Engineer: The target is a phosphotyrosine protein phosphatase I domain-containing protein from a Candidatus Uhrbacteria bacterium: MGMKILTMCAFGKNRSRYLAEYLEKKGYDTDFAGVCQDHDEVQEKIDVADVIIAVHPDIKEQLQLWYDVKQKMIIGLNVEDRPEVVLPEGKTLDGEAWGDFQEKEVYPKLIKDIEERLK

The starting design is a 90-residue minibinder: MTPEERRELEEILEYIRRSSERMQAAVREASESIYRDLAAGRKNGEIVEEYVELYSEKYGLSEAQVYYALYLSFRLGRLVERVAERARRQ

Backbone model:
Amino acid sequence: MGMKILTMCAFGKNRSRYLAEYLEKKGYDTDFAGVCQDHDEVQEKIDVADVIIAVHPDIKEQLQLWYDVKQKMIIGLNVEDRPEVVLPEGKTLDGEAWGDFQEKEVYPKLIKDIEERLK
Amino acid sequence: MTPEERRELEEILEYIRRSSERMQAAVREASESIYRDLAAGRKNGEIVEEYVELYSEKYGLSEAQVYYALYLSFRLGRLVERVAERARRQ
Repeated sequence: MGMKILTMCAFGKNRSRYLAEYLEKKGYDTDFAGVCQDHDEVQEKIDVADVIIAVHPDIKEQLQLWYDVKQKMIIGLNVEDRPEVVLPEGKTLDGEAWGDFQEKEVYPKLIKDIEERLK
Repeated sequence: MTPEERRELEEILEYIRRSSERMQAAVREASESIYRDLAAGRKNGEIVEEYVELYSEKYGLSEAQVYYALYLSFRLGRLVERVAERARRQ
């Protein structure tokens, strides 16, 4: 196909990286970035991408506000990972426990959302 | 300020207002430091790496909480800079 997919989250470390790796294993040509990474580096990734997947409406808004996305297709998912939203009130997780929580409770939602869009 | 920028500012401020006092202190300090770092031409990745460990320890926040504080701080800092730059050109 030759289609290049760019996944995006806030800093390019968690949700977008995980999703890009998943899609790469499914045979897609992928990259990932964060809307708060260095502007020119992110813009270069946007420029070569055919499709952009924003993991959350917040990310889609940041993408459209700060970057030249031209007429590229932007798929908006709705996957939250803010600790005060996804964890019980007052609870914090750190290190490995936070990583385990993301693997169990956050990343499966990314997969579910994108699989529905790929059908 | 455009309507989109005003909504962005209001959203950032609302998130900060809803945050714990430790989160608000972290965002306040990070916003000032990030503004200076951005004005000095530092790369965002370098700023993030330096601040995650520092603020996690200083404010007793999880790394996830610090990342979110930095996300809000970057959004605010670059919004303020865009508005300030536009005003200087008028």

Where do they meet?

Analyst: Mostly along the binder's helix 4, helped by helices 1 and 3. The target offers a largely nonpolar loop patch at Ala10, Phe11 and Cys36, a helix bearing Asp58, Glu61, Gln62, Leu65 and Trp66, and a flank around Arg82, Pro83 and Trp98. All structures and binding changes here are computed predictions, not measurements.

Engineer: What happens with Ser62Glu and Phe74Ser in the binder?

Analyst: A large predicted loss, with no reliable pose. Ser62 only grazes the target's Thr92, Leu93 and Asp94, while Phe74 rests on its Phe11 and Cys36. Removing the ring or placing an acid near Asp94 could each be responsible.

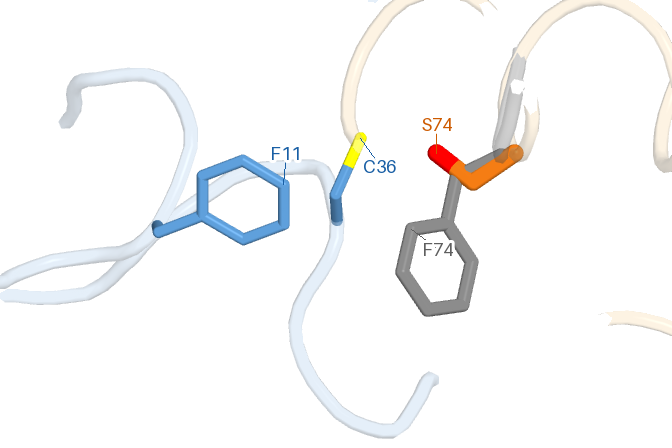
Phe74Ser overlaid on the earlier pose near target Phe11 and Cys36, with the old side chain gray, the new one orange and target residues blue. Dashes in these pictures mark polar contacts in a single prediction; a bond that most other predictions lack is treated as absent in the text.

Engineer: And Val48Leu with Phe74Trp?

Analyst: That variant is far inferior by the score and cannot be placed confidently. Both original residues, from helices 3 and 4, touch the target's Phe11. Enlarging them together may crowd that patch.

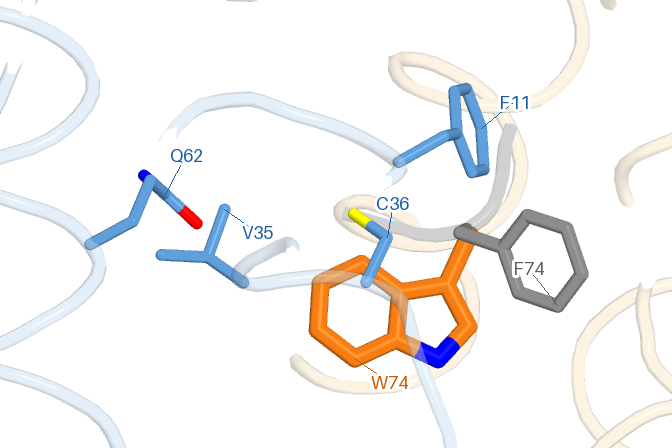
Phe74Trp overlaid on the earlier pose near target Phe11, Val35, Cys36 and Gln62.

Engineer: What about Glu8Ser and Glu11Gln, in helix 1?

Analyst: A predicted gain, making this the current lead. Glu11 sits near the target's Asp58 and Glu61, like charge against like, whereas Gln11 hydrogen-bonds to Asp58. Ser8 keeps the bond to target Gln62 but gives up packing on Leu65, and binder Tyr15 also bonds to Asp58. Reduced repulsion is a plausible reason, though the credit belongs to the pair.

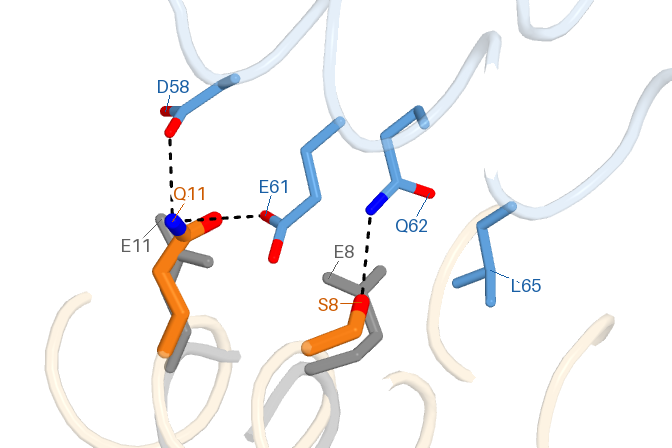
Glu8Ser and Glu11Gln beside target Asp58, Glu61, Gln62 and Leu65.

Engineer: How does Tyr71Phe fare on that background?

Analyst: It is a better predicted binder and becomes the current lead. This helix 4 ring keeps its packing on the target's Ala10, Phe11, Cys36 and Ile59, and now touches Asp58 and Gln62. Binder Arg75 also gains a salt bridge to Glu61. The hydroxyl has no evident partner in the target, so removing it probably lets the ring settle without burying a polar group.

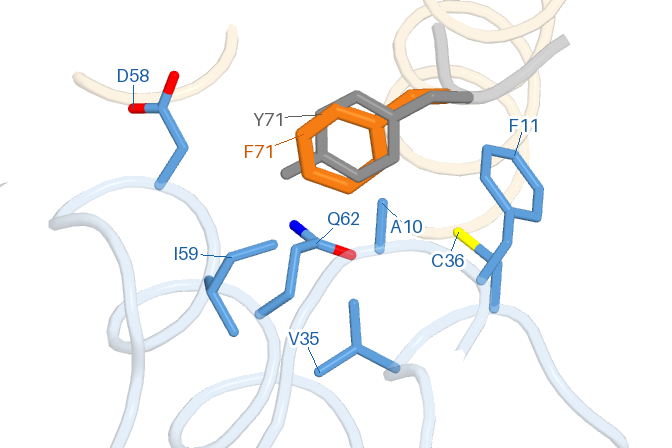
Tyr71Phe among target Ala10, Phe11, Cys36, Asp58, Ile59 and Gln62.

Engineer: Suppose we make Gln11Tyr and Arg75His.

Analyst: The predicted loss is large. Tyr11 still bonds to the target's Asp58 and adds a bond to its Arg82. His75, in helix 4, contacts target Val35, Cys36 and Gln62, but the salt bridges to Asp58 and Glu61 disappear. A short, mostly neutral histidine is probably a poor partner for those acids.

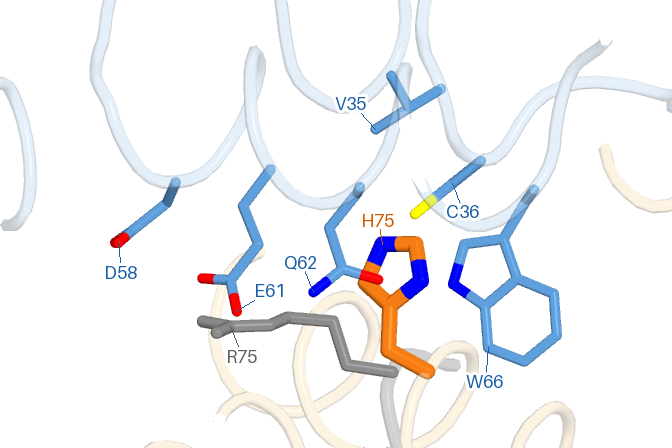
Arg75His near target Val35, Cys36, Asp58, Glu61 and Gln62.

Engineer: What do Glu63Met and Arg75Phe do?

Analyst: They give a much poorer predicted binder. Met63 keeps the backbone bond to target Asp94 and removes a like charge beside it. Phe75 lies against the target's Gln62, Leu65 and Trp66, abandoning both acids. The new packing apparently cannot replace the salt bridges, although the methionine may contribute too.

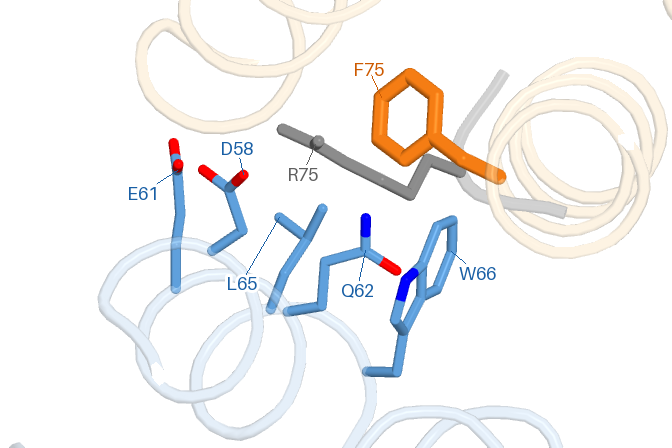
Arg75Phe near target Asp58, Glu61, Gln62, Leu65 and Trp66.

Engineer: And Ser62Asn with Arg75Asn?

Analyst: Far inferior to the current lead by the score. Asn62 bonds to the backbone of target Leu93, while binder Glu63 loses its bond to Asp94. Asn75 touches only target Gln62, suggesting that a polar group lacking reach and charge does too little here.

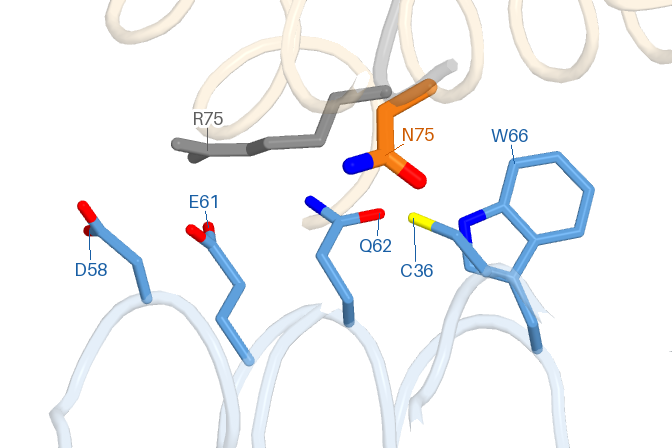
Arg75Asn near target Asp58, Glu61 and Gln62.

Engineer: Where do Ala64Ser and Arg75Tyr leave us?

Analyst: With a large predicted loss and no dependable pose. Ala64, in helix 4, nestles against the target's Pro83 and Trp98, where a hydroxyl may be unwelcome. Tyrosine also removes the charge facing its Asp58 and Glu61. Either could matter.

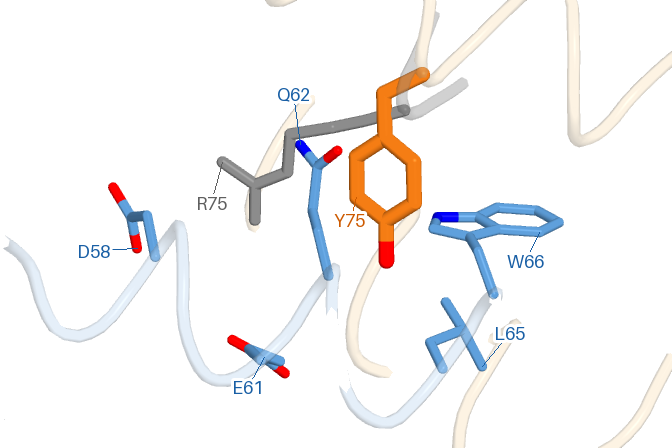
Arg75Tyr near target Asp58, Glu61, Gln62, Leu65 and Trp66.

Engineer: How about Ser62Phe plus Phe74Met?

Analyst: This is a poorer predicted binder. Phe62 reaches from its loop to the target's Pro83, Thr92 and Leu93, but binder Glu63 loses its backbone bond to Asp94. Met74 holds target Cys36 and lets go of Phe11. The lost aromatic contact may outweigh the added packing.

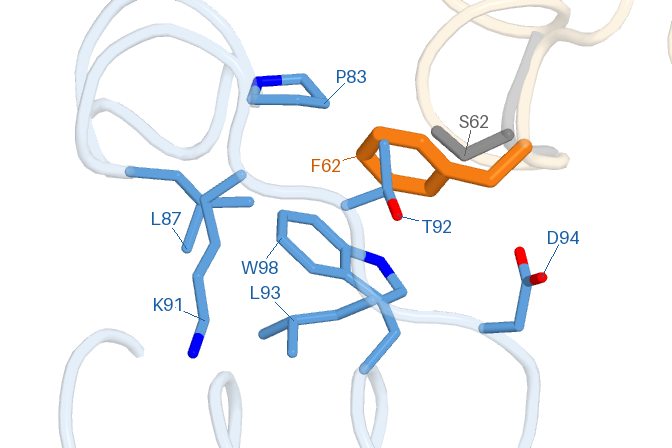
Ser62Phe near target Pro83, Thr92, Leu93 and Asp94.

Engineer: What comes of Gln65Ile and Glu81Met, both in helix 4?

Analyst: A predicted loss. Ile65 keeps glutamine's contact with target Pro83 and adds Thr92, but binder Ala64 slips off Pro83. Glu81 rests on target Trp66, whereas Met81 finds no stable partner. The added hydrophobicity seems to buy little fit.

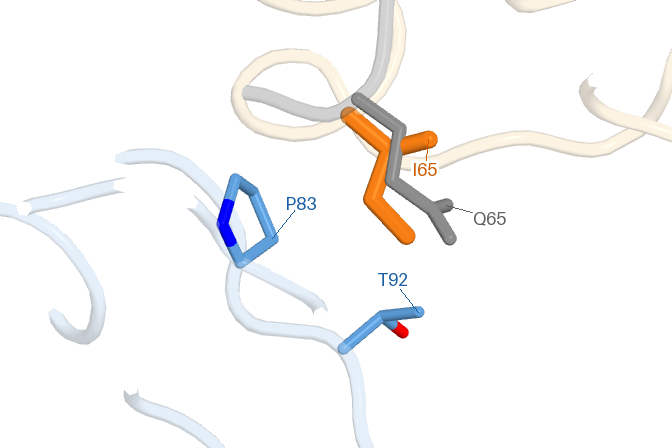
Gln65Ile beside target Pro83 and Thr92.

Engineer: And Arg75Lys by itself?

Analyst: It is inferior by the score. Lysine keeps the salt bridge to target Asp58 and the packing on Gln62, but misses Glu61, and binder Gln11 loses its bond to Asp58. Charge alone appears insufficient, with arginine's longer, forked end better able to span the acids.

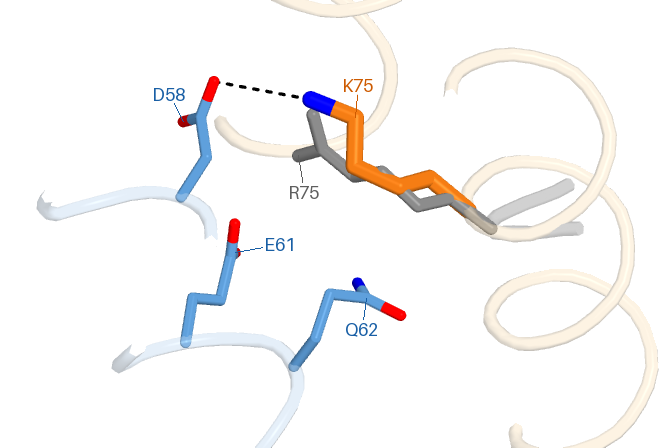
Arg75Lys facing target Asp58, Glu61 and Gln62.

Engineer: What does Tyr15Phe do in helix 1?

Analyst: It makes a poorer predicted binder. Either ring packs on the target's Arg82, so the contacts offer little explanation. The tyrosine hydroxyl does bond to target Asp58 in some predicted structures, and that option may be what phenylalanine lacks.

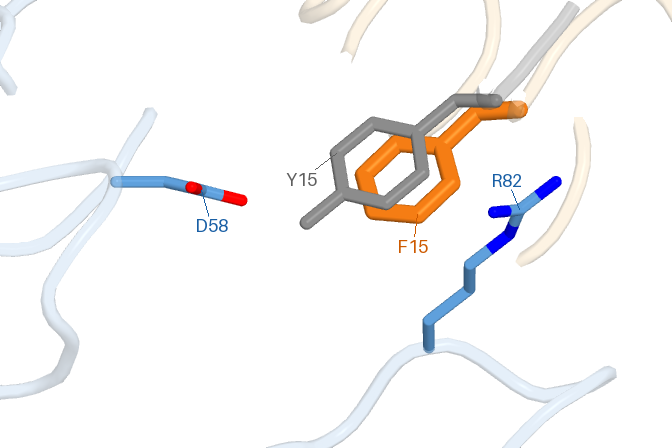
Tyr15Phe near target Asp58 and Arg82.

Engineer: What about Arg82Leu, toward the end of the binder's helix 4?

Analyst: That mutation alone brings a large predicted loss. Arginine packs on the target's Leu65 and Trp66 and hydrogen-bonds to the Leu65 backbone. Leucine retains only Trp66, and a new salt bridge from binder Glu49 to target Lys13 does not compensate. The position seems to need both length and a hydrogen-bond donor.

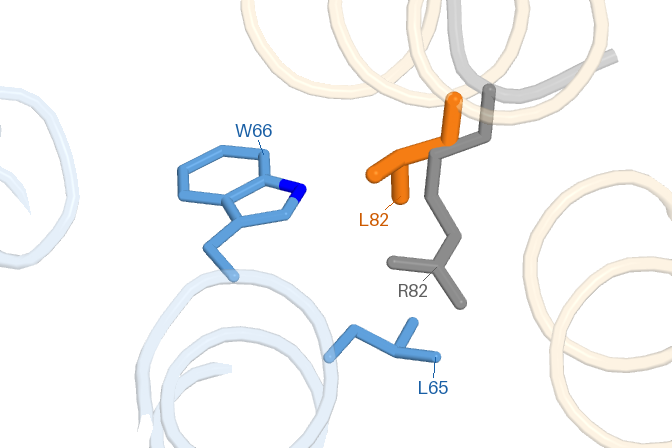
Arg82Leu beside target Leu65 and Trp66.

Engineer: How do Asn44Tyr and Arg75Asn compare with the current lead?

Analyst: They are far inferior by the score, and the pose is uncertain. Asn44, in helix 3, bonds to the backbone of target Cys36 and Gln37, an arrangement a bulky ring is unlikely to reproduce. But Asn75 also removes the salt-bridging charge, so the tyrosine's share is unknown.

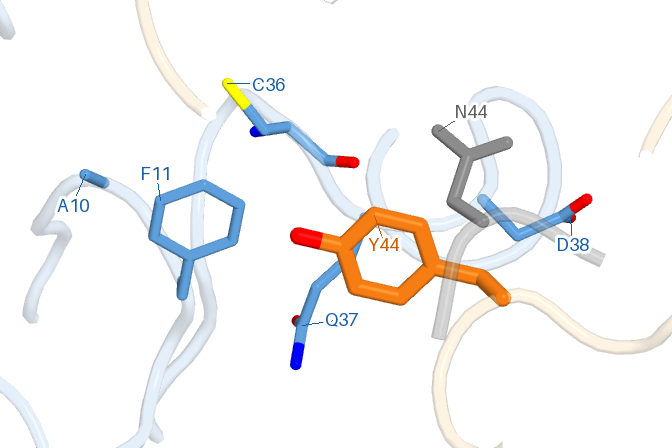
Asn44Tyr near target Cys36, Gln37 and Asp38.

Engineer: Take Tyr15Gln together with Arg82Ile.

Analyst: The result is a much poorer predicted binder. Gln15 bonds to target Asp58 but loses the packing on the target's Arg82. Ile82, like leucine, keeps only target Trp66. Binder Gln11, Arg75 and Arg78 also lose their links to Asp58, Glu61 and Gln62, respectively. Both mutations remove features that the single changes suggest are useful.

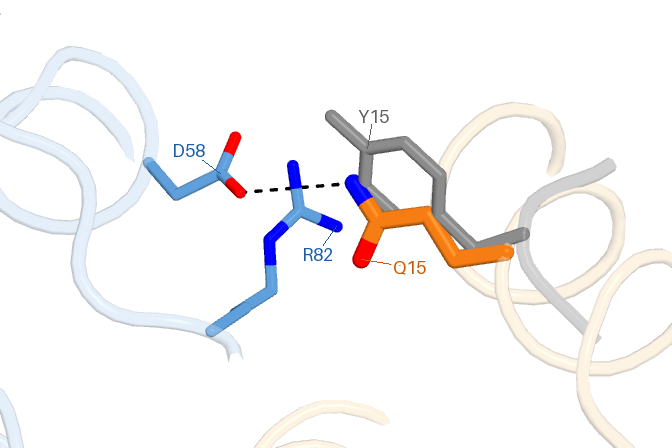
Tyr15Gln near target Asp58 and Arg82.

Engineer: And Tyr15His with Ser62Glu?

Analyst: A large predicted loss, without a trustworthy pose. Histidine offers a smaller ring to the target's Arg82, and Glu62 could repel its Asp94. Both variants carrying Ser62Glu lack a reliable pose, which is suggestive, but neither isolates it.

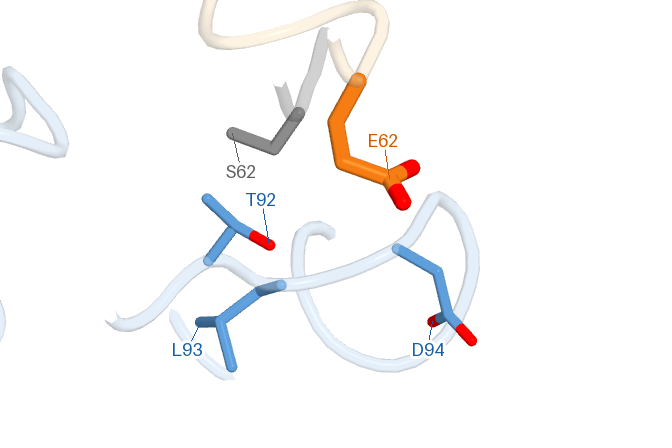
Ser62Glu near target Thr92, Leu93 and Asp94.

Engineer: What is the effect of Ser73Ala and Gly77Val?

Analyst: The variant is superior by the score and becomes the current lead. Neither helix 4 position has a lasting target contact, before or after. Binder Arg78 gains a bond to target Tyr67, while other contacts drop away, including binder Lys43's salt bridge to Glu41, so the interface does not clearly explain the result. Alanine favors helices more than serine, and valine is less flexible than glycine, so the pair may steady the main binding helix.

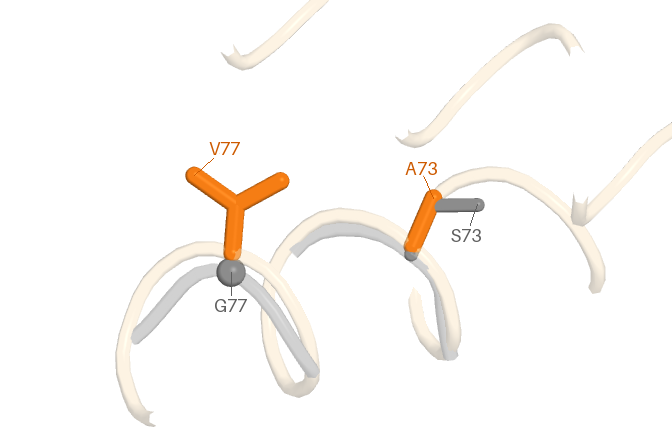
Ser73Ala and Gly77Val, with no target residue close enough to be drawn.

Engineer: How about Gln65Arg and Arg78Lys?

Analyst: That pair is a predicted loss. Arg65 stays on target Pro83 and bonds to Thr92, but binder Ala64 loses Pro83. Lys78 preserves the bond to the target's Val35 backbone and the packing on Trp66, yet drops the bonds to its Gln62 and Tyr67. Lysine probably cannot serve as many partners as arginine, though the mutations are not separated.

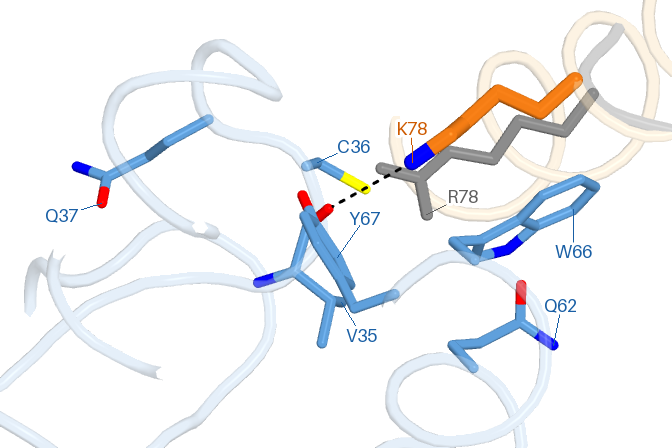
Arg78Lys near target Val35, Gln62, Trp66 and Tyr67.

Engineer: Which design is best overall?

Analyst: The one carrying Glu8Ser, Glu11Gln, Tyr71Phe, Ser73Ala and Gly77Val. It is a far better predicted binder than the start, with a confidently modelled interface.

Its sequence is: MTPEERRSLEQILEYIRRSSERMQAAVREASESIYRDLAAGRKNGEIVEEYVELYSEKYGLSEAQVYYALFLAFRLVRLVERVAERARRQ

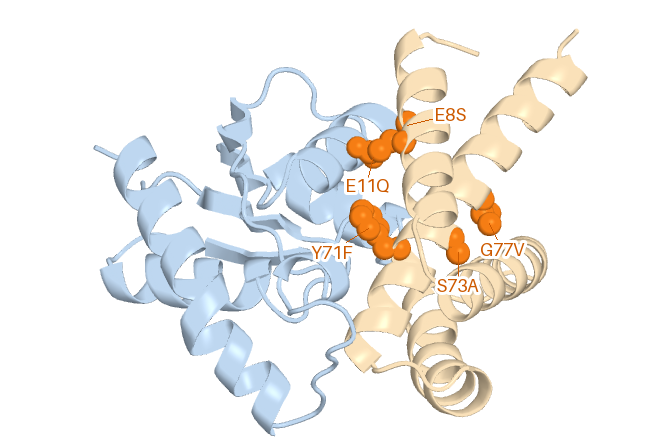
The whole final complex, with the target pale blue, the binder pale orange and side chains differing from the start as orange spheres.

Engineer: So what does this target want from a binder?

Analyst: The predictions favor a nonpolar center surrounded by well-placed hydrogen-bond donors. Binder Phe71 and Phe74, supported by Val48 and Tyr67, cover the target's patch around Phe11 and Cys36. Phenylalanine is preferred to tyrosine at binder position 71, while position 15 prefers tyrosine, probably because its hydroxyl can reach target Asp58.

Along helix 4, they favor Arg75 bridging the target's Asp58 and Glu61, Arg82 bonding to its Leu65 backbone, and, less conclusively, Arg78 linking its Val35, Gln62 and Tyr67. Neutral polar Ser8 and Gln11 suit the same acidic stretch, and Ala73 with Val77 may firm up the helix. Binder Asn44 and Ala64 hold the edges, though neither is changed alone.

The predictions argue against acids facing the target's Asp58 and Glu61, against resizing the side chains around its Phe11, and against trading the binder's long, bonding arginines for shorter or hydrophobic residues.